The starting design was an 88-residue helical minibinder directed against a bacterial protein annotated as calpastatin, possibly a single domain of it. The structures and binding outcomes described here were all predicted by computer, and none was measured.

Target sequence: MPSVRLPGVTDPYHLARFVAAQDGVYPGALAELRRGRKTSHWMWFVFPQLRGLGRSPTAQHYGIASLAEARAYLAHAVLGPRLHEASATVLAAPGSAEAILGPVDALKLRSSMTLFAAAADDPAPFGAVLRRFFDGAPDAATEVLLRG

Starting design: MEEEESEEEEEERRERLKKELKKLMKEYLKYVKKDPDKVVEEFGEDELVDMYPFAGRVVKKGSIKALEEVKKVLKIFVKALKELLEKQ

The binder met the target mainly through its third and fourth helices. On helix 3, Glu47, Asp50 and Phe54 gathered around the target's Trp44, with its His41, Phe45, Ser56 and Lys108 close by. On helix 4, Glu69, Val73 and Phe77 lay along a surface running from the target's Arg17, Ala20 and Ala21 to its Pro57, His61 and Tyr62. Helix 2 added backbone hydrogen bonds to the target's Arg55. Each candidate was made from the best design so far, called the parent sequence, and compared with it.

The first candidate combined Arg57Asn with Ala80Phe and was predicted to bind more loosely than the parent sequence. Binder Arg57, on helix 3, had hydrogen-bonded to the target's Ser40, while Ala80, on helix 4, only grazed the target's Pro57. Asparagine may have been too short, or phenylalanine too bulky, but the candidate could not be placed reliably on the target.

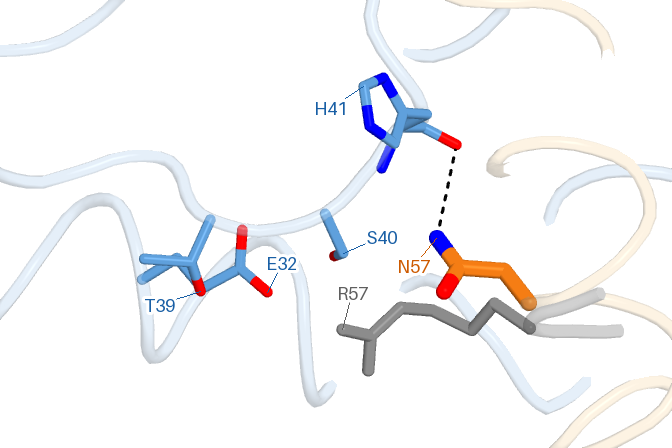
Arg57Asn near target Thr39, Ser40 and His41, with the old side chain in gray, the new one in orange and target residues in blue. Each close-up shows one of several predicted models, with close polar atoms joined by dashes; the description keeps to bonds found in a majority of the models.

The binder bearing Glu47Tyr was expected to stick far less well. Glu47 had packed against and hydrogen-bonded to the target's Trp44 and Ser56, and formed a salt bridge with its Lys108. Tyrosine replaced that carboxylate with a large, uncharged ring, which probably suited neither the space nor the neighboring positive charge.

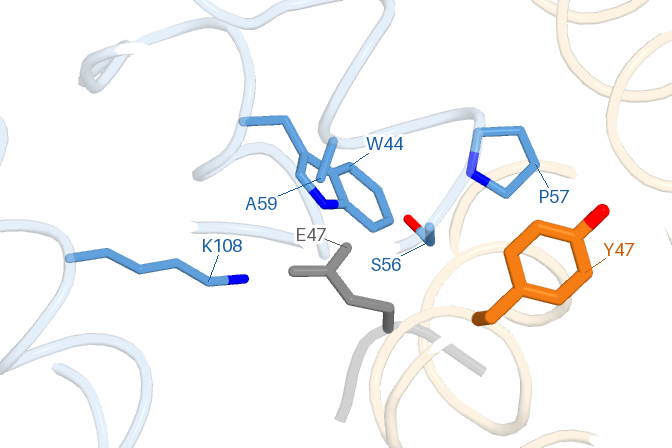
Glu47Tyr, laid onto the parent's pose, with target Trp44, Ser56 and Lys108.

Phe54Leu together with Lys61Phe gave a loss in predicted affinity. Phe54 had rested on the target's aromatic pair, Trp44 and Phe45, whereas Lys61, in a binder loop, scarcely reached the target's Gly24. Leucine is hydrophobic but lacks a flat ring, making it the likelier cause, although the two mutations could not be separated.

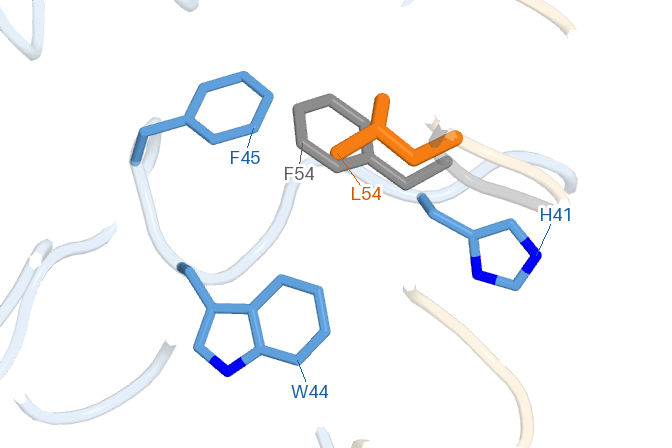
Phe54Leu beside target His41, Trp44 and Phe45.

With Phe54Val alone, the binder was computed to bind much more loosely, and no dependable arrangement of the complex emerged. Valine is shorter still than leucine and presumably could not cover the target's Trp44 and Phe45. Hydrophobic character by itself was not enough at this position.

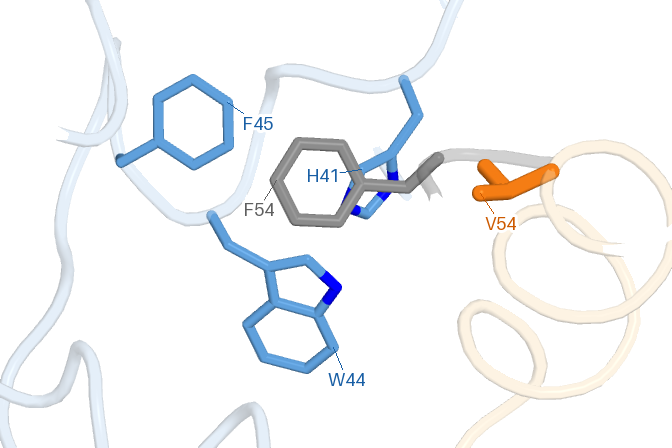
Phe54Val beside target His41, Trp44 and Phe45.

A candidate bearing Glu41Lys and Asp50Met was predicted to stick less well than the parent sequence. Binder Glu41 had made a backbone hydrogen bond to the target's Arg55, and lysine would bring a positive charge near that arginine. Asp50 had hydrogen-bonded to the target's His41 and packed on it and Trp44, and methionine is a poor hydrogen-bonding partner. Either change could have been responsible.

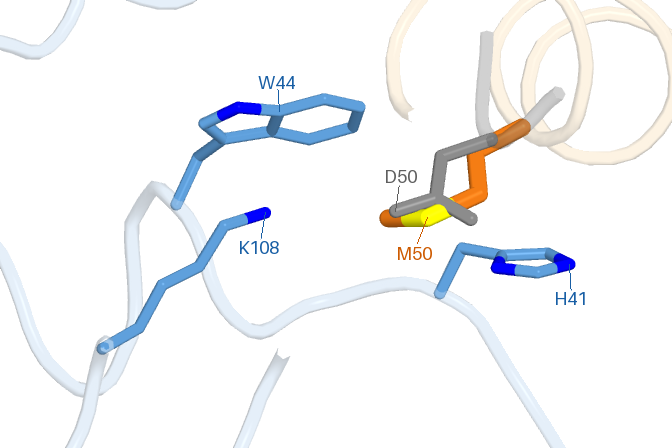
Asp50Met near target His41, Trp44 and Lys108.

Pairing Asp50Thr with Ser63Tyr brought a large loss in modelled affinity. Threonine could in principle still hydrogen-bond to the target's His41, though its branched side chain is awkward in a helix. Tyrosine put a large ring on the binder loop where Ser63 had hydrogen-bonded to the target's Asp23. With no trustworthy structure, the cause remained open.

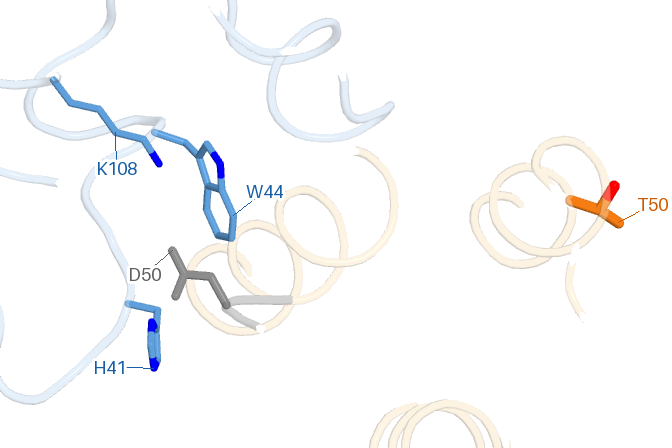
Asp50Thr, laid onto the parent's pose, with target His41, Trp44 and Lys108.

Glu47Asp and Lys72Phe, made together, were predicted to make the binder bind far more tightly. Aspartate, one methylene shorter than glutamate, kept the hydrogen bonds and packing with the target's Trp44 and Ser56, as well as the salt bridge to Lys108. On helix 4, Lys72 had made no lasting contact, but Phe72 packed on the target's His61. A more compact acid and a new contact between rings were both plausible contributors, and neither was tested alone. This candidate became the parent sequence.

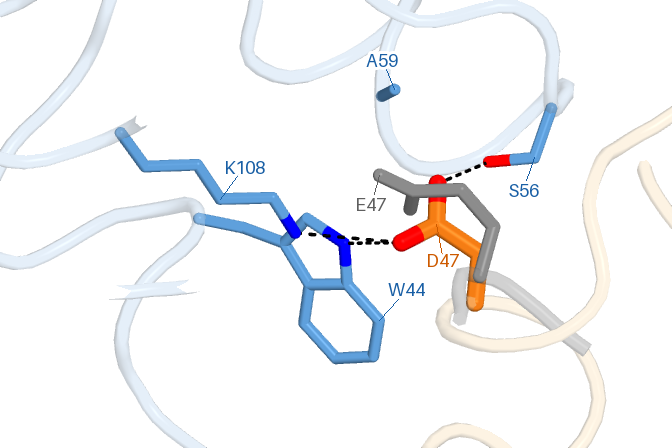
Glu47Asp among target Trp44, Ser56, Ala59 and Lys108.

The binder bearing Ala80Leu was expected to stick much less well than this new parent. Leucine did pack on the target's Pro57, which alanine had only brushed. Farther along helix 4, however, Glu69 lost its packing on the target's Ala20 and Ala21 and its hydrogen bond to Tyr62. The added bulk may have tilted the helix, gaining one contact at the expense of more valuable ones.

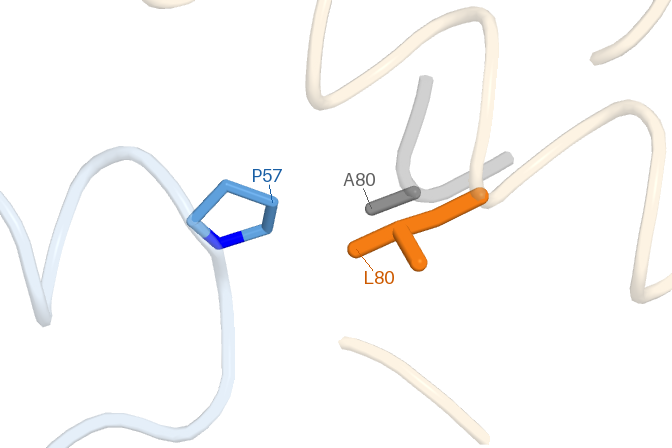
Ala80Leu next to target Pro57.

Val73Lys produced a large drop in computed affinity. Binder Val73 had nestled against the target's Thr58, His61 and Tyr62. A long, charged side chain would be hard to fit among them and costly to remove from water, which may explain why no convincing complex was found.

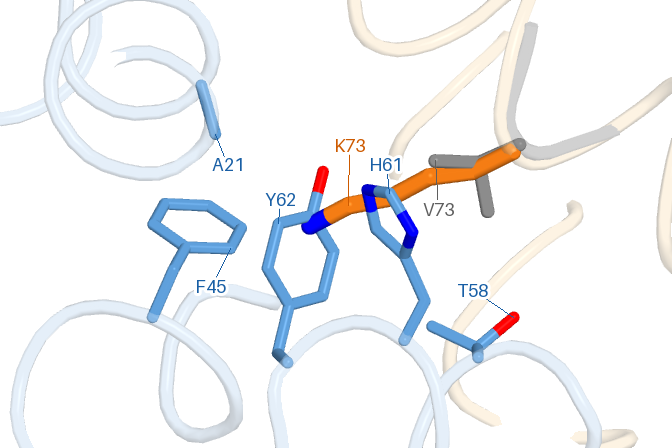
Val73Lys, laid onto the parent's pose, with target Thr58, His61 and Tyr62.

With Val73Gln, binding was also predicted to be far looser. Glutamine carries no charge, so charge alone could not account for both results. It shares length and polarity with lysine, suggesting that this patch of the target preferred a compact, nonpolar side chain.

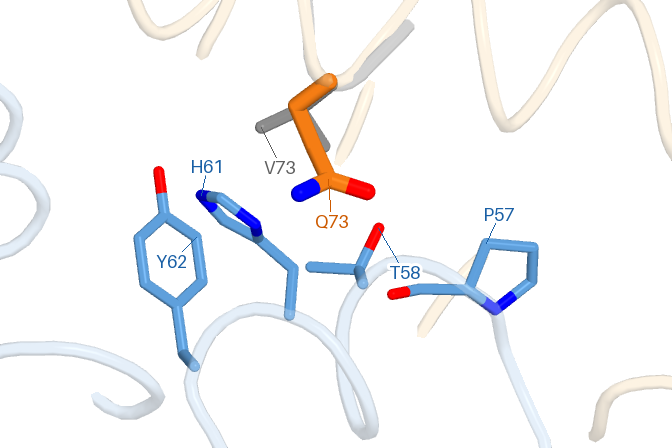
Val73Gln near target Pro57, Thr58, His61 and Tyr62.

The candidate bearing Lys65Arg and Glu69Met was modelled as sticking far less well. Lys65, on helix 4, had made only glancing contact with the target's Ala20 and Asp23. Glu69 had packed on the target's Arg17, Ala20, Ala21 and Tyr62 and hydrogen-bonded to His61 and Tyr62. Methionine has similar reach but no carboxylate, so it was the stronger suspect, though not a proven one.

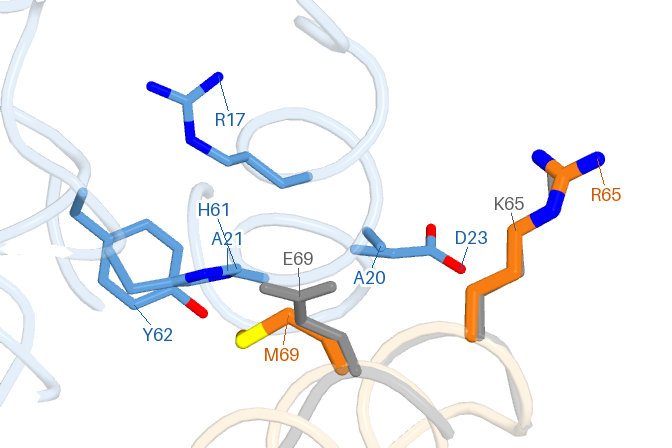
Glu69Met and Lys65Arg, laid onto the parent's pose, with target Arg17, Ala20, Asp23, His61 and Tyr62.

Glu42Gln with Glu69Lys led to a large loss in predicted affinity. In this parent, Glu42 on helix 2 was only just in contact with the target's Arg55. Lysine at 69 again removed the hydrogen-bond acceptor for the target's His61 and Tyr62, and brought a positive charge toward Arg17. The two candidates together pointed to Glu69, although each carried a second mutation.

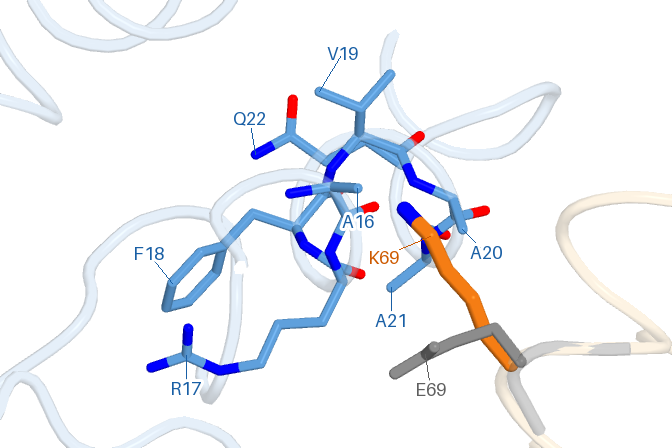
Glu69Lys, laid onto the parent's pose, near target Arg17, Ala20 and Ala21.

Phe54Ser was computed to loosen binding greatly. The phenylalanine now packed on the target's His41 as well as Trp44 and Phe45, and a small, polar serine could replace little of that surface. Like the leucine and valine candidates, this one suggested a need for the full aromatic ring.

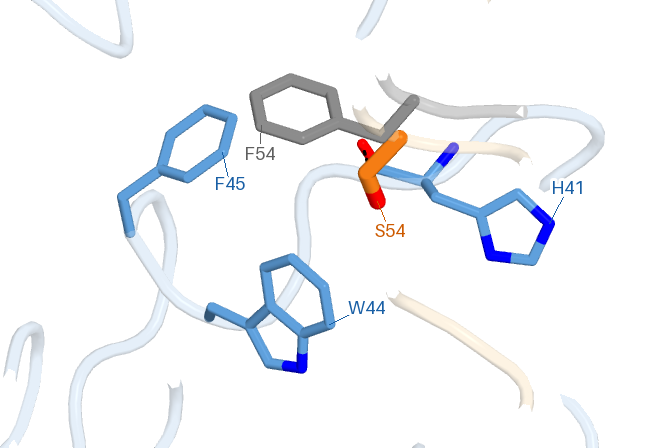
Phe54Ser beside target His41, Trp44 and Phe45.

The binder bearing Asp47His was predicted to stick far less well. Histidine can form hydrogen bonds, but it is bulkier than aspartate and has no negative charge to offer the target's Lys108. Like tyrosine before it, it was probably a poor fit beside the target's Trp44 and Ser56.

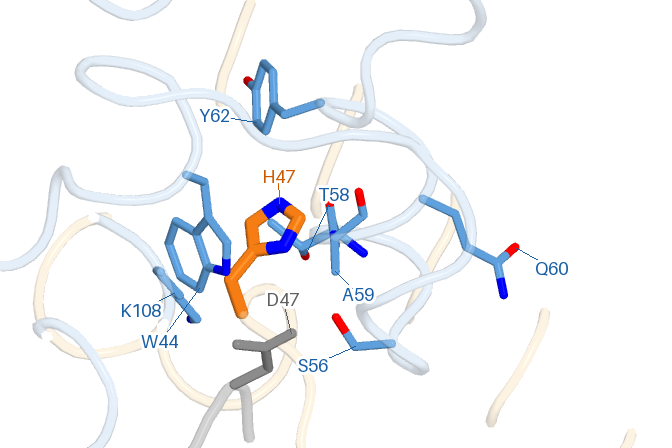
Asp47His, laid onto the parent's pose, with target Trp44, Ser56 and Lys108.

Asp47Asn combined with Phe77Met caused a large fall in modelled affinity. Asparagine is nearly the shape of aspartate but cannot form the salt bridge, so the result was consistent with a need for charge. It did not establish that need, because methionine also removed the helix 4 ring that had packed on the target's Ser56, Pro57 and Thr58.

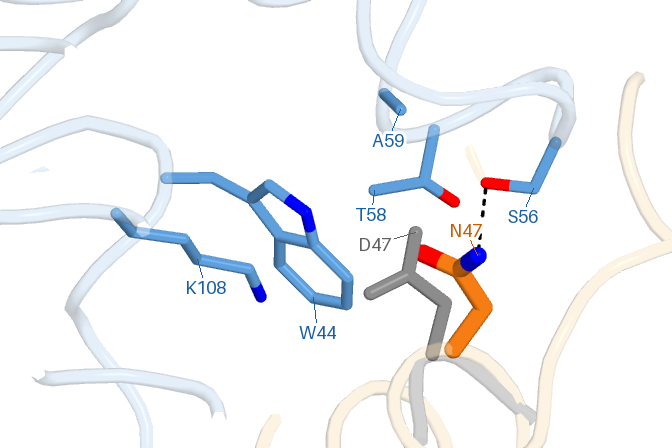
Asp47Asn near target Trp44, Ser56, Thr58 and Lys108.

With Val40Leu, the binder was expected to bind much more loosely. Both side chains, on helix 2, made only marginal contact with the target's Arg55. Elsewhere, binder Phe77 lost its packing on the target's Thr58, but these contacts hardly explained so large an effect.

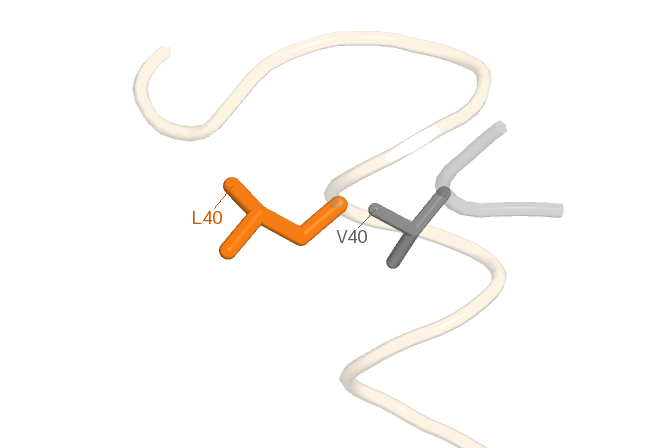
Val40Leu, with no target residue near enough to be drawn.

A candidate bearing Pro53Gly and Ala66Asn was predicted to stick better than the parent sequence. Glycine gave up most of the packing that Pro53, on helix 3, had made with the target's His41. On helix 4, Ala66 had merely skirted the target's Ala20 and Asp23, whereas Asn66 hydrogen-bonded to the backbone of Ala20, Ala21 and Asp23. An amide suits exposed backbone because it both donates and accepts hydrogen bonds, but removing a helical proline may also have helped. Both mutations were carried forward.

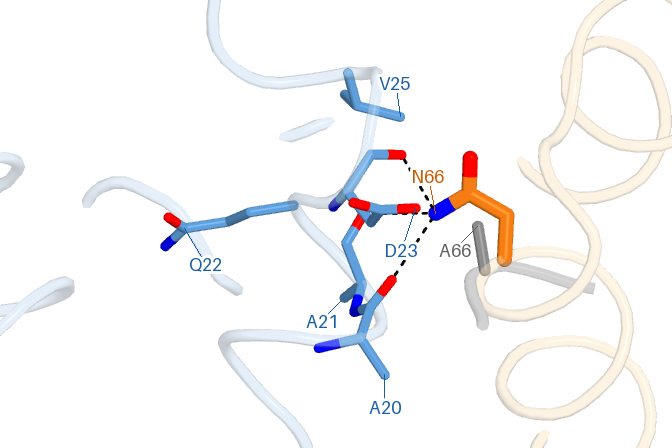
Ala66Asn alongside target Ala20, Ala21 and Asp23.

Asp50Ser gave a further gain in predicted affinity and entered the parent sequence. Serine kept the hydrogen bond to the target's His41 and the packing on Trp44, and now packed on His41 too, while binder Lys65 came to rest on the target's Ala20. It also removed a negative charge that had lain near the target's Asp105. Methionine and threonine had removed that charge without a gain, though each came with another mutation. Relief of repulsion probably helped here, in a side chain that remained small and able to hydrogen-bond.

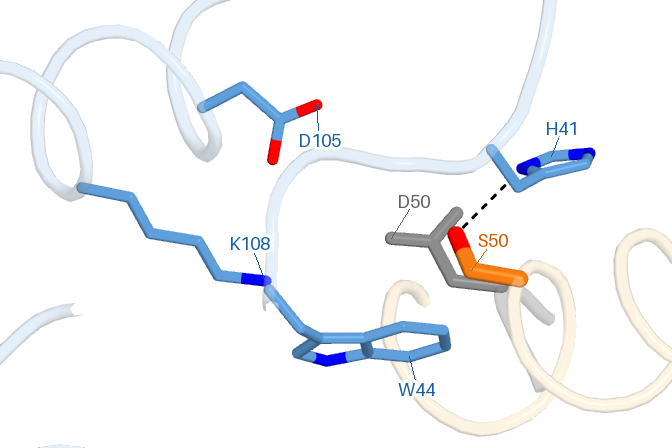
Asp50Ser with target His41, Trp44, Asp105 and Lys108.

Asp46Gly with Ser63Ala was computed to bind far more loosely. Glycine removed the side chain that had packed on the target's Val104 and may have weakened helix 3, while alanine removed the hydroxyl that had bonded to the target's Asp23. The complex could not be modelled with confidence, and neither mutation could be singled out.

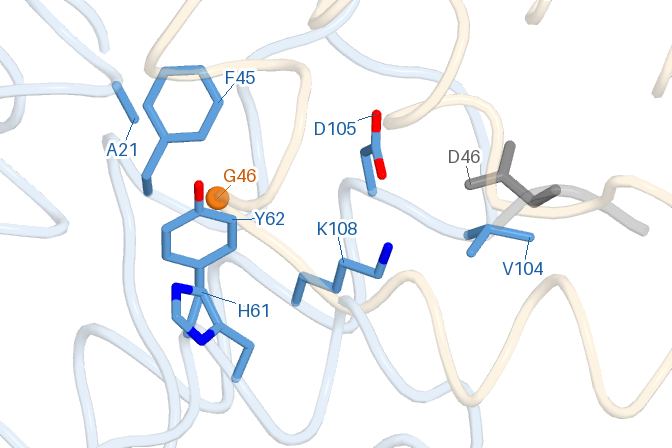
Asp46Gly, laid onto the parent's pose, with target Val104, Asp105 and Lys108.

The best design overall therefore carried Glu47Asp, Asp50Ser, Pro53Gly, Ala66Asn and Lys72Phe. Its interface was modelled with confidence, and it was predicted to bind far more tightly than the starting design. Although unmutated, binder Arg57 now hydrogen-bonded to the backbone of the target's Gly24 and packed on Val25.

Final design: MEEEESEEEEEERRERLKKELKKLMKEYLKYVKKDPDKVVEEFGEDDLVSMYGFAGRVVKKGSIKNLEEVKFVLKIFVKALKELLEKQ

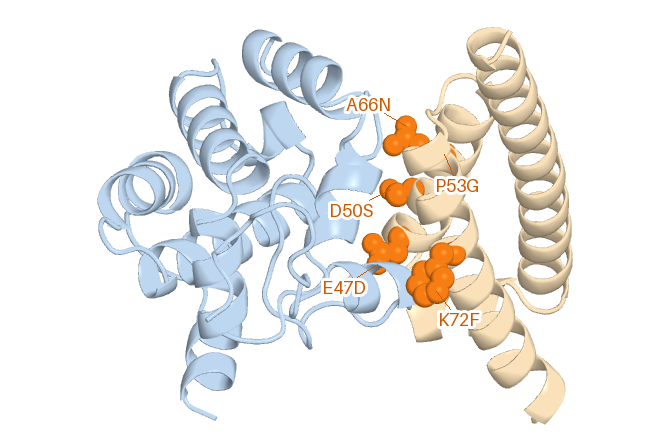
The whole final complex, with the target in pale blue, the binder in pale orange and the side chains that differ from the start as orange spheres.

Against this target, the predictions favored three features on the binder's helix 3: an acid at 47 to meet the target's Trp44, Ser56 and Lys108, a small, neutral hydrogen-bonding residue at 50 beside His41, and phenylalanine at 54 over Trp44 and Phe45. On helix 4 they favored a compact, nonpolar residue at 73 against the target's Thr58, His61 and Tyr62. Paired mutations gave more tentative support to the binder's Asp46, Ser63, Asn66, Glu69, Phe72 and Phe77, which supplied hydrogen bonds and packing around that core.

The predictions disfavored rings or loss of charge at binder position 47, an acid at 50 near the target's Asp105, smaller side chains at 54, and long polar ones at 73. They also disfavored extra bulk at 40 and 80, even though those positions lay at the very edge of the interface.